# Tuning a minibinder against a Burkholderia RHS protein

Our target is an RHS repeat-associated core domain-containing protein from Burkholderia.

Target sequence: MHYNRYRYYDPNSGRFICKDPIGLAGGLNLYQYVPNPVQWTDPTGLTRCCCPSLLPGEGDVGKYRDLKRAGSTGDNLTPHHIPSDAYMEGIGVPNYTRGDGVSINMEMPSTGGRHRQTSSYGTSPDLTMTPRDVLAQDIRDARRIYQRQNCYTSKIRAGLQQVIAQNKAQYPSTFGKGQ

Starting binder: DTAERQEKALEEVKKLFEEGKIEEMLIVALNELDALEKSRGSKSDFEFGERMIEALEYFVENASPKDKPLIKIVLQAYQPNMEFAKEVKRRLDQ

In silico complex, binder last:
């Protein structure tokens, strides 16, 4: 397999279009860049064993304030709200505070860190979306970011599962069926 | 609107495939599949995504041998994203 066969020029962005990181890293041997067929019965099983660029504590999940307290100055982490703080406040979730919002630690946004790459970064939320759809969108967005960087490890997958579970537990009237 | 753009894209990929413009066809498909990843994931969004995947599967089967690997790489890159989106919805329903 020739390395340059996987790059395409995108005239709209002025960049080469890169292959999905999973297609490069998801093979039986991660360093041979031989794509595996996607396991259609367990698509969430497409994880890497390791990623050297993951920071200590990246992928930890909890309340925003708890993640901030557990961190230290200069650890290069920022807790990312899922759903965003602006969305949760904008729809008026009862008893919600920014500090209570379920978050996942991500590489901080300086110089294009993973938190800066999220679709919610620096944008206003769509308050017409249901809470379940926003949660699902933000989970898929986070997965996309880690996959594109060959960093969608089992820790990140488990973290995103915890984001779903903790939101359901903390805000059951918001994320319950029919919402 | 989004649905109109999606229908135009499906027609355009079919046209470009029939004209043998495989790289241009894949750029259109990639742009729409990437936009779908950022969408809210409505029922119509999932239906569009499945139709695009089905089109790519058809194109793989009917492409010249030199073009099949390129189309397969795009298909394999995005098909898992559709399956992951379904898994997230199932976990919300648990």
């Amino acid at each position: 397999m020739h390395y340059n066969r996987y790059r395409y020029y995108d005239p709209n962005s002025g960049r080469f279009i890169c292959k999905d990181p999973i297609g490069l890293a998801g093979g039986l041997n991660l360093y041979q860049y031989v794509p595996n067929p996607v396991q259609w019965t367990d698509p969430t099983g497409l994880t890497r064993c390791c990623c050297p660029s993951l920071l200590p504590g990246e992928g930890d999940v909890g309340k925003y304030r708890d993640l901030k307290r557990a961190g230290s100055t200069g650890d290069n982490l920022t807790p990312h709200h899922i759903p965003s703080d602006a969305y949760m406040e904008g729809i008026g979730v009862p008893n919600y505070t920014r500090g209570d919002g379920v978050s996942i630690n991500m590489e901080m946004p300086s110089t294009g860190g993973r938190h800066r790459q999220t679709s919610s970064y620096g944008t206003s939320p769509d308050l017409t979306m249901t809470p379940r759809d926003v949660l699902a969108q933000d989970i898929r967005d986070a997965r996309r970011i880690y996959q594109r960087q060959n960093c969608y490890t089992s820790k990140i997958r488990a973290g995103l599962q915890q984001v779903i579970a903790q939101n359901k537990a903390q805000y059951p009237s918001t994320f319950g069926k029919g919402q | 609107d989004t649905a109109e753009r999606q229908e135009k894209a499906l027609e355009e990929v079919k046209k470009l495939f029939e004209e043998g413009k495989i790289e241009e066809m894949l750029i259109v498909a990639l742009n729409e599949l990437d936009a779908l990843e950022k969408s809210r994931g409505s029922k119509s969004d999932f239906e569009f995504g499945e139709r695009m995947i089905e089109a790519l599967e058809y194109f793989v089967e009917n492409a010249s041998p030199k073009d099949k690997p390129l189309i397969k790489i795009v298909l394999q890159a995005y098909q898992p994203n559709m399956e992951f989106a379904k898994e997230v919805k199932r976990r919300l329903d648990q």

Nothing here is measured at the bench: every structure and outcome is a computed prediction.

## 1. D93N

We begin on binder helix 4, where Asp93 forms a salt bridge with target Arg132 and rests against Lys177. The D93N mutant scores below the start, which remains our working design. It cannot be placed reliably on the target, plausibly because a neutral amide forfeits the attraction to arginine.

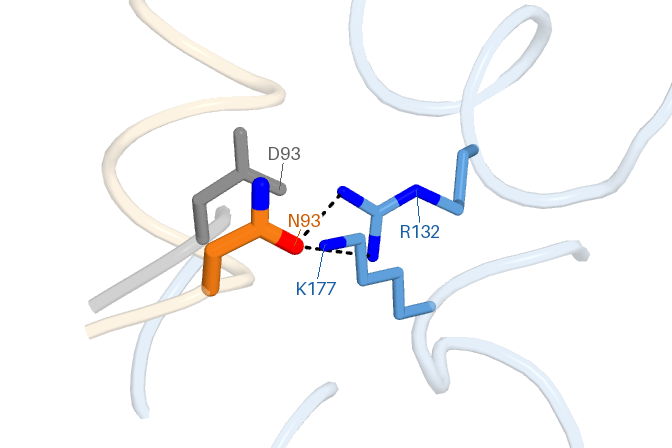
D93N beside target Arg132 and Lys177, with the old side chain gray, the new one orange and target residues blue. These views use one predicted model apiece and draw its polar contacts as dashes; only those that persist from model to model count as bonds in the text.

## 2. E37R

On binder helix 2, Glu37 grazes target Arg140 and Arg144, and E37R reverses its charge. This swap comes out behind in the prediction and is dropped. No dependable pose emerges, though repulsion between arginines is a reasonable guess.

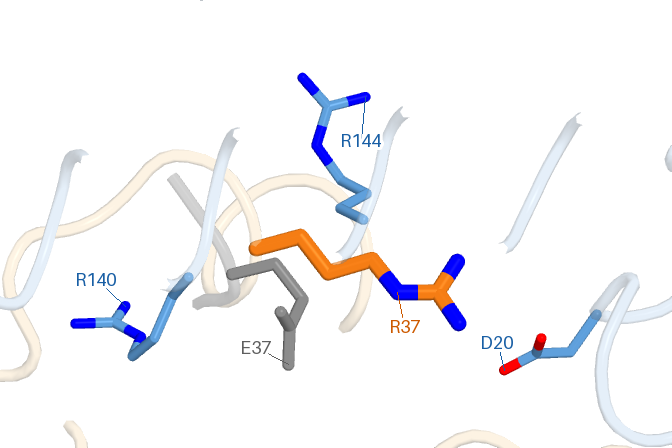
E37R, overlaid on the earlier pose, with target Asp20, Arg140 and Arg144.

## 3. R40D/F84H

Now take two swaps together. Binder loop residue Arg40 pairs with target Asp126 and touches Met129, while Phe84, on binder helix 4, lies against target Ile139, Arg140 and Arg143. The modelled interface deteriorates, so we keep neither. The binder's placement is uncertain, and either facing acids or a smaller, more polar ring could be responsible.

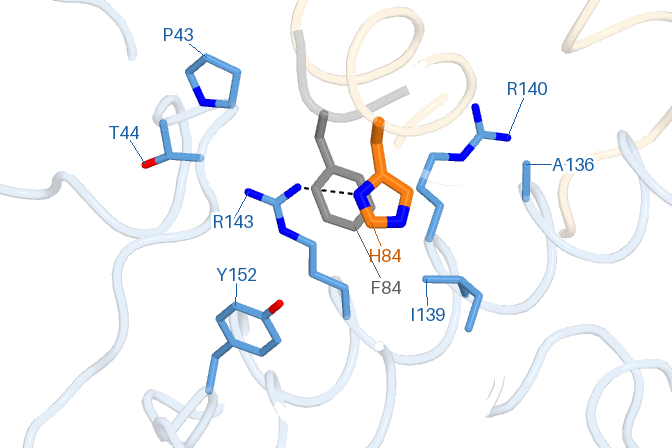
F84H near target Ile139, Arg140 and Arg143.

## 4. L92F

Leu92, on binder helix 4, nestles among target Arg132, Leu135 and Ile164, with backbone hydrogen bonds to Arg132 and Lys168. Phenylalanine here scores far below the working design, and leucine stays. With no trustworthy pose, we can only suspect that the ring is too bulky.

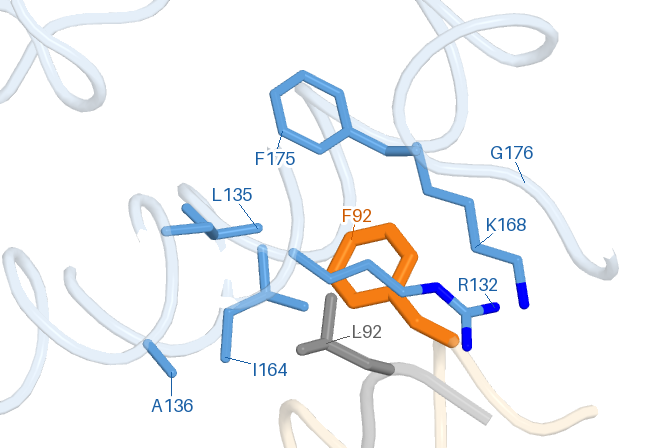
L92F among target Arg132, Leu135, Ile164 and Lys168.

## 5. F84K

What about lysine alone in place of binder Phe84, beside target Ile139, Arg140 and Arg143? The prediction puts this mutant far behind, and we discard it. It finds no convincing position, probably because a broad nonpolar face gives way to a positive charge among arginines.

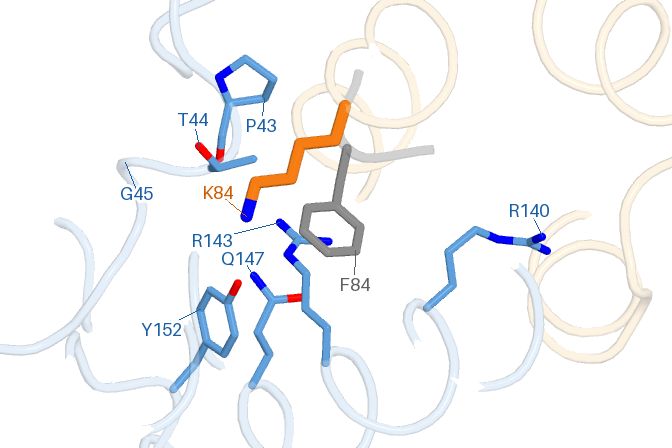
F84K, superimposed on the earlier pose, near target Arg140, Arg143 and Tyr152.

## 6. S42D

Binder Ser42 sits in a loop without lasting target contact, and S42D makes it acidic. The mutant scores below the working design, so serine remains. Its pose is unresolved, and the contacts offer no explanation.

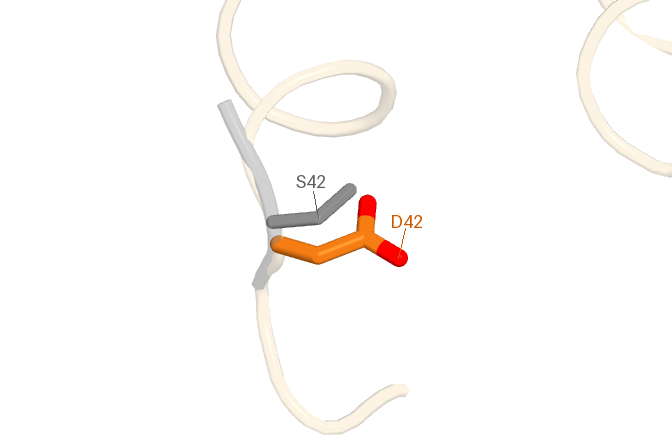
S42D on the earlier pose, with no target residue near enough to draw.

## 7. L33F

Leu33, on binder helix 2, also lacks a steady partner. With phenylalanine there, the modelled interface improves, and L33F enters the working design.

The ring meets target Tyr33, apparently reaching a surface that leucine cannot. Binder Leu30 gains contact with the target's own Leu30, and binder Glu37 now leans on target Arg144 and pairs with Arg148. Binder Asn81 loses its hydrogen bond to target Arg143.

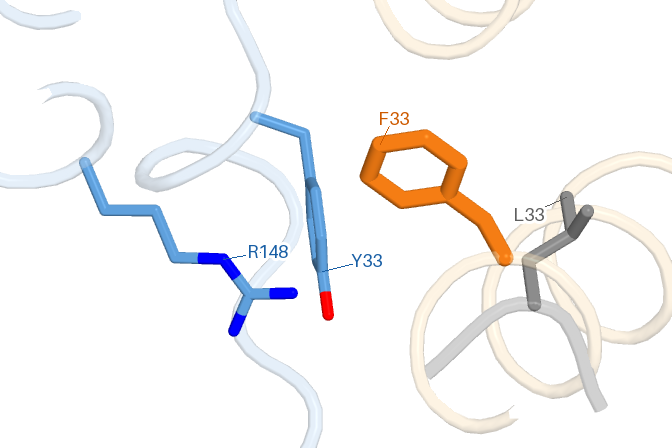
L33F with target Tyr33 and Arg148.

## 8. N81F

That leaves Asn81, on binder helix 4, just brushing target Arg143. Swap it for phenylalanine, and the mutant comes out far ahead in the prediction, becoming our working design.

Phe81 lies against target Arg140. Arginine has a flat charged head and a hydrocarbon stem, both good surfaces for a ring, which may explain the gain. Binder Ile27, Lys38 and Phe84 also pick up target Ala25, Arg144 and Tyr152, respectively.

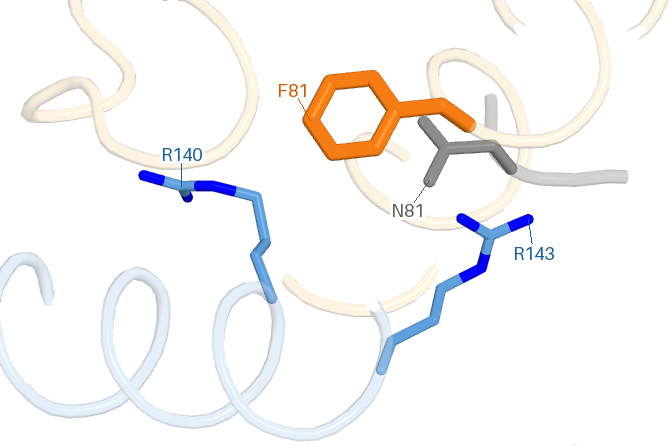
N81F with target Arg140 and Arg143.

## 9. Q76M

Gln76, on binder helix 4, skims target Tyr33 and Pro35. Methionine scores about level with it and is not adopted. The new side chain only grazes target Val34, seemingly trading one marginal contact for another.

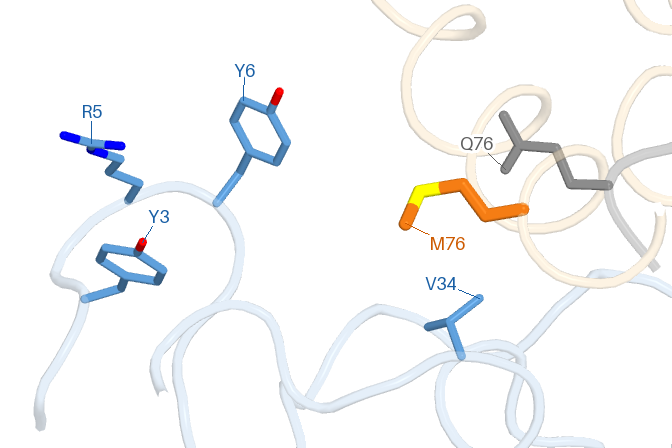
Q76M near target Tyr3, Arg5, Tyr6 and Val34.

## 10. L92F

L92F returns, now alongside Phe33 and Phe81, with binder Leu92 still against target Arg132, Leu135 and Ile164. The modelled interface deteriorates sharply, and we retain leucine.

The ring keeps those neighbours and adds target Ala136, but the backbone hydrogen bond to target Lys168 disappears. Binder Phe84 and Val88 also lose target Tyr152 and Ile139, respectively. Accommodating the extra bulk probably disturbs the helix's fit.

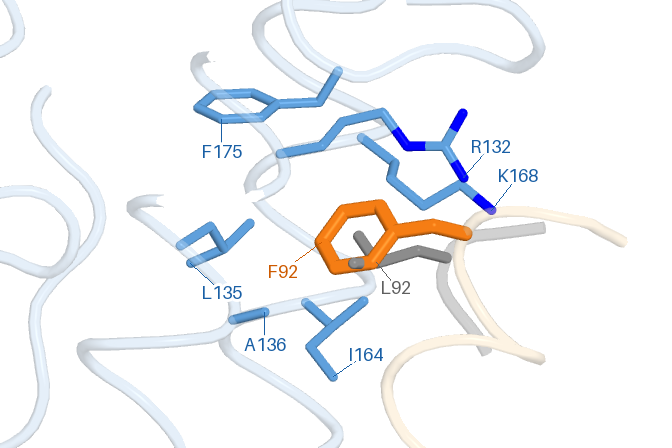
L92F with target Arg132, Leu135, Ala136, Ile164 and Lys168.

## 11. A77N/P80M

Both swaps fall on binder helix 4, where Ala77 touches target Tyr33 and Pro80 touches target Pro35. The prediction hardly moves, and the working design stands.

Asn77 adds a hydrogen bond to the Tyr33 backbone, Met80 extends to target Gln39, and binder Glu23 and Leu26 engage target Leu28. However, binder Ile27, Phe84 and Val88 each give up some packing, so gains and losses may cancel.

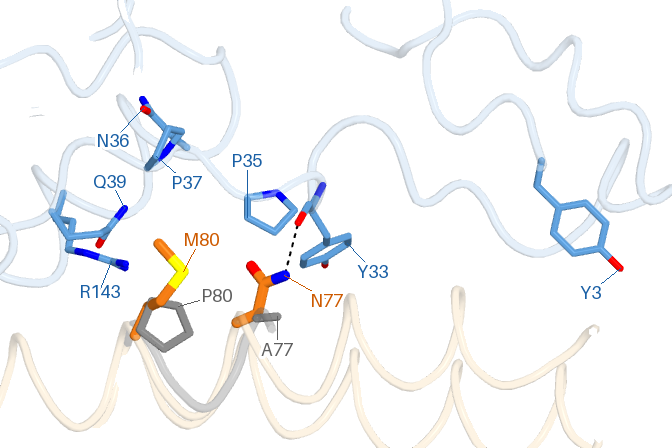
A77N/P80M near target Tyr33, Pro35 and Gln39.

## 12. F84Q

Binder Phe84 currently contacts target Ile139, Arg140, Arg143 and Tyr152. Glutamine, polar but uncharged, scores far below it and is set aside.

Of those partners, only Arg143 remains. The binder shifts, making new contacts elsewhere, but its Leu30 and Phe33 leave target Tyr33. Lysine's charge therefore seems only part of the earlier story: this site appears to need the large nonpolar ring.

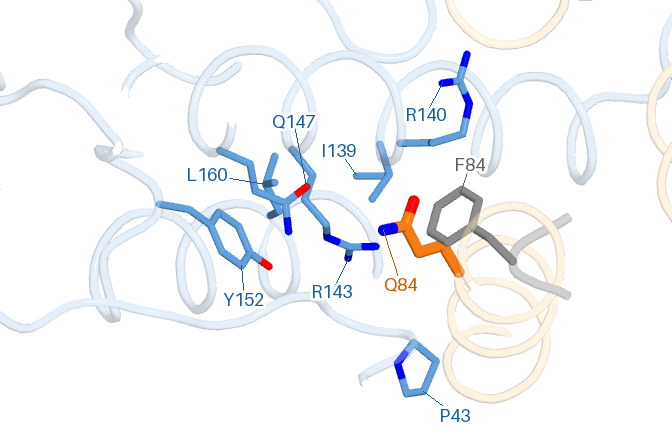
F84Q with target Ile139, Arg140, Arg143 and Tyr152.

## 13. D67N

D67N removes a charge from binder helix 4, where Asp67 has no persistent target contact. The result is a near tie, so aspartate stays. Asparagine finds no partner either, presumably being too distant to matter.

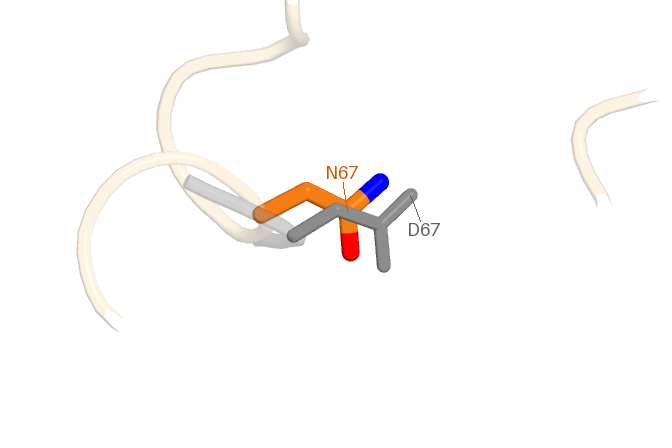
D67N, with no target residue within drawing range.

## 14. G41M/R91L

Binder loop residue Gly41 lightly touches target Arg140. Arg91, on binder helix 4, rests on target Gln161 and Ile164, its backbone hydrogen-bonded to Lys168. With methionine and leucine in their respective places, the mutant scores above the working design and replaces it.

Met41 settles against Arg140, while Leu91 preserves the old contacts without a positive charge. The pose shifts: binder Glu83 pairs with target Arg157, and binder Phe84 reaches Arg157 and Leu160, though binder Ile27 and Lys38 leave target Ala25 and Arg144. Added packing or reduced repulsion could help, but we cannot credit either swap alone.

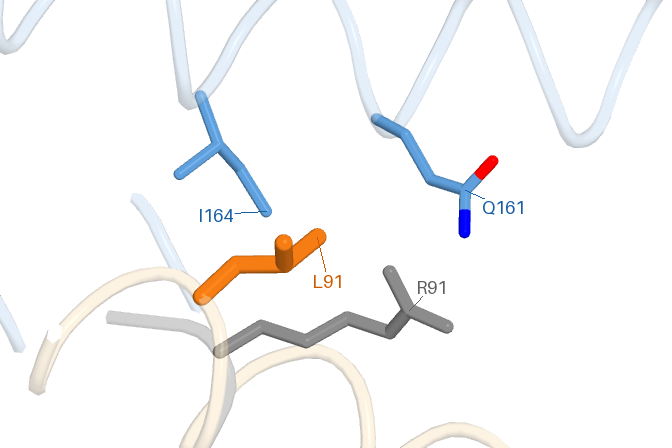
R91L against target Gln161 and Ile164.

## 15. L70N/D93E

On binder helix 4, Leu70 has no regular partner, and Asp93 pairs with target Arg132. L70N/D93E comes out behind in the prediction, and neither swap is kept.

Asn70 touches target Leu30, but the longer Glu93 loses the salt bridge. Despite some new packing nearby, binder Phe84 leaves target Arg157 and Leu160, and binder Leu92 loses its hydrogen bond to target Lys168. The broken salt bridge is a plausible cause, echoing D93N, although L70N may contribute.

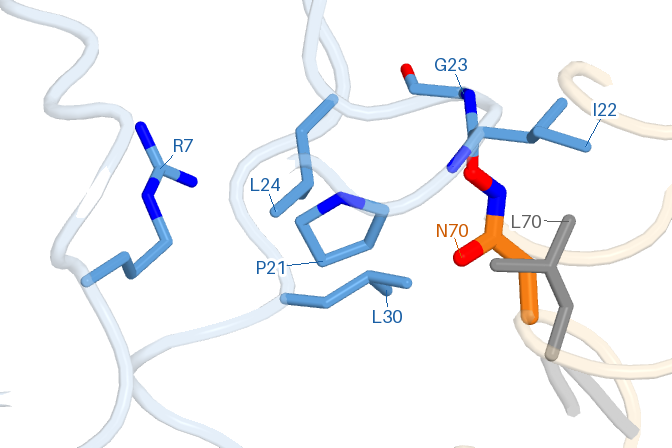
L70N near target Leu24 and Leu30.

## What this target wants

The best design carries L33F/G41M/N81F/R91L and scores far above the start, with a confidently predicted interface.

Final binder: DTAERQEKALEEVKKLFEEGKIEEMLIVALNEFDALEKSRMSKSDFEFGERMIEALEYFVENASPKDKPLIKIVLQAYQPFMEFAKEVKRLLDQ

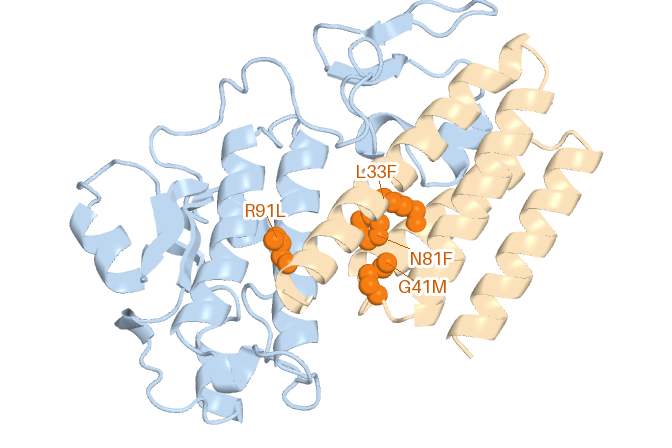
The final complex, with the target pale blue, the binder pale orange and changed side chains as orange spheres.

The predictions favor aromatic rings at three binder positions: Phe33 against target Tyr33, Phe81 against target Arg140, and Phe84 among target Ile139, Leu160 and neighbouring arginines. Further along helix 4, they favor aliphatic packing around target Ile164, supplied by binder Val88, Leu91 and Leu92, with backbone hydrogen bonds to target Lys168. Met41 and Leu91 are supported only as a pair.

Around this core, the modelled charges are complementary. Binder Asp34 and Glu37 meet target Arg148, while binder Glu83, Asp93 and Arg40 meet target Arg157, Arg132 and Asp126, respectively.

The predictions argue against a polar residue at binder position 84, phenylalanine at 92, arginine at 37, a neutral amide at 93 and, for unclear reasons, aspartate at 42. Overall, they favor treating this target's arginines both as partners for acids and as surfaces for nonpolar side chains.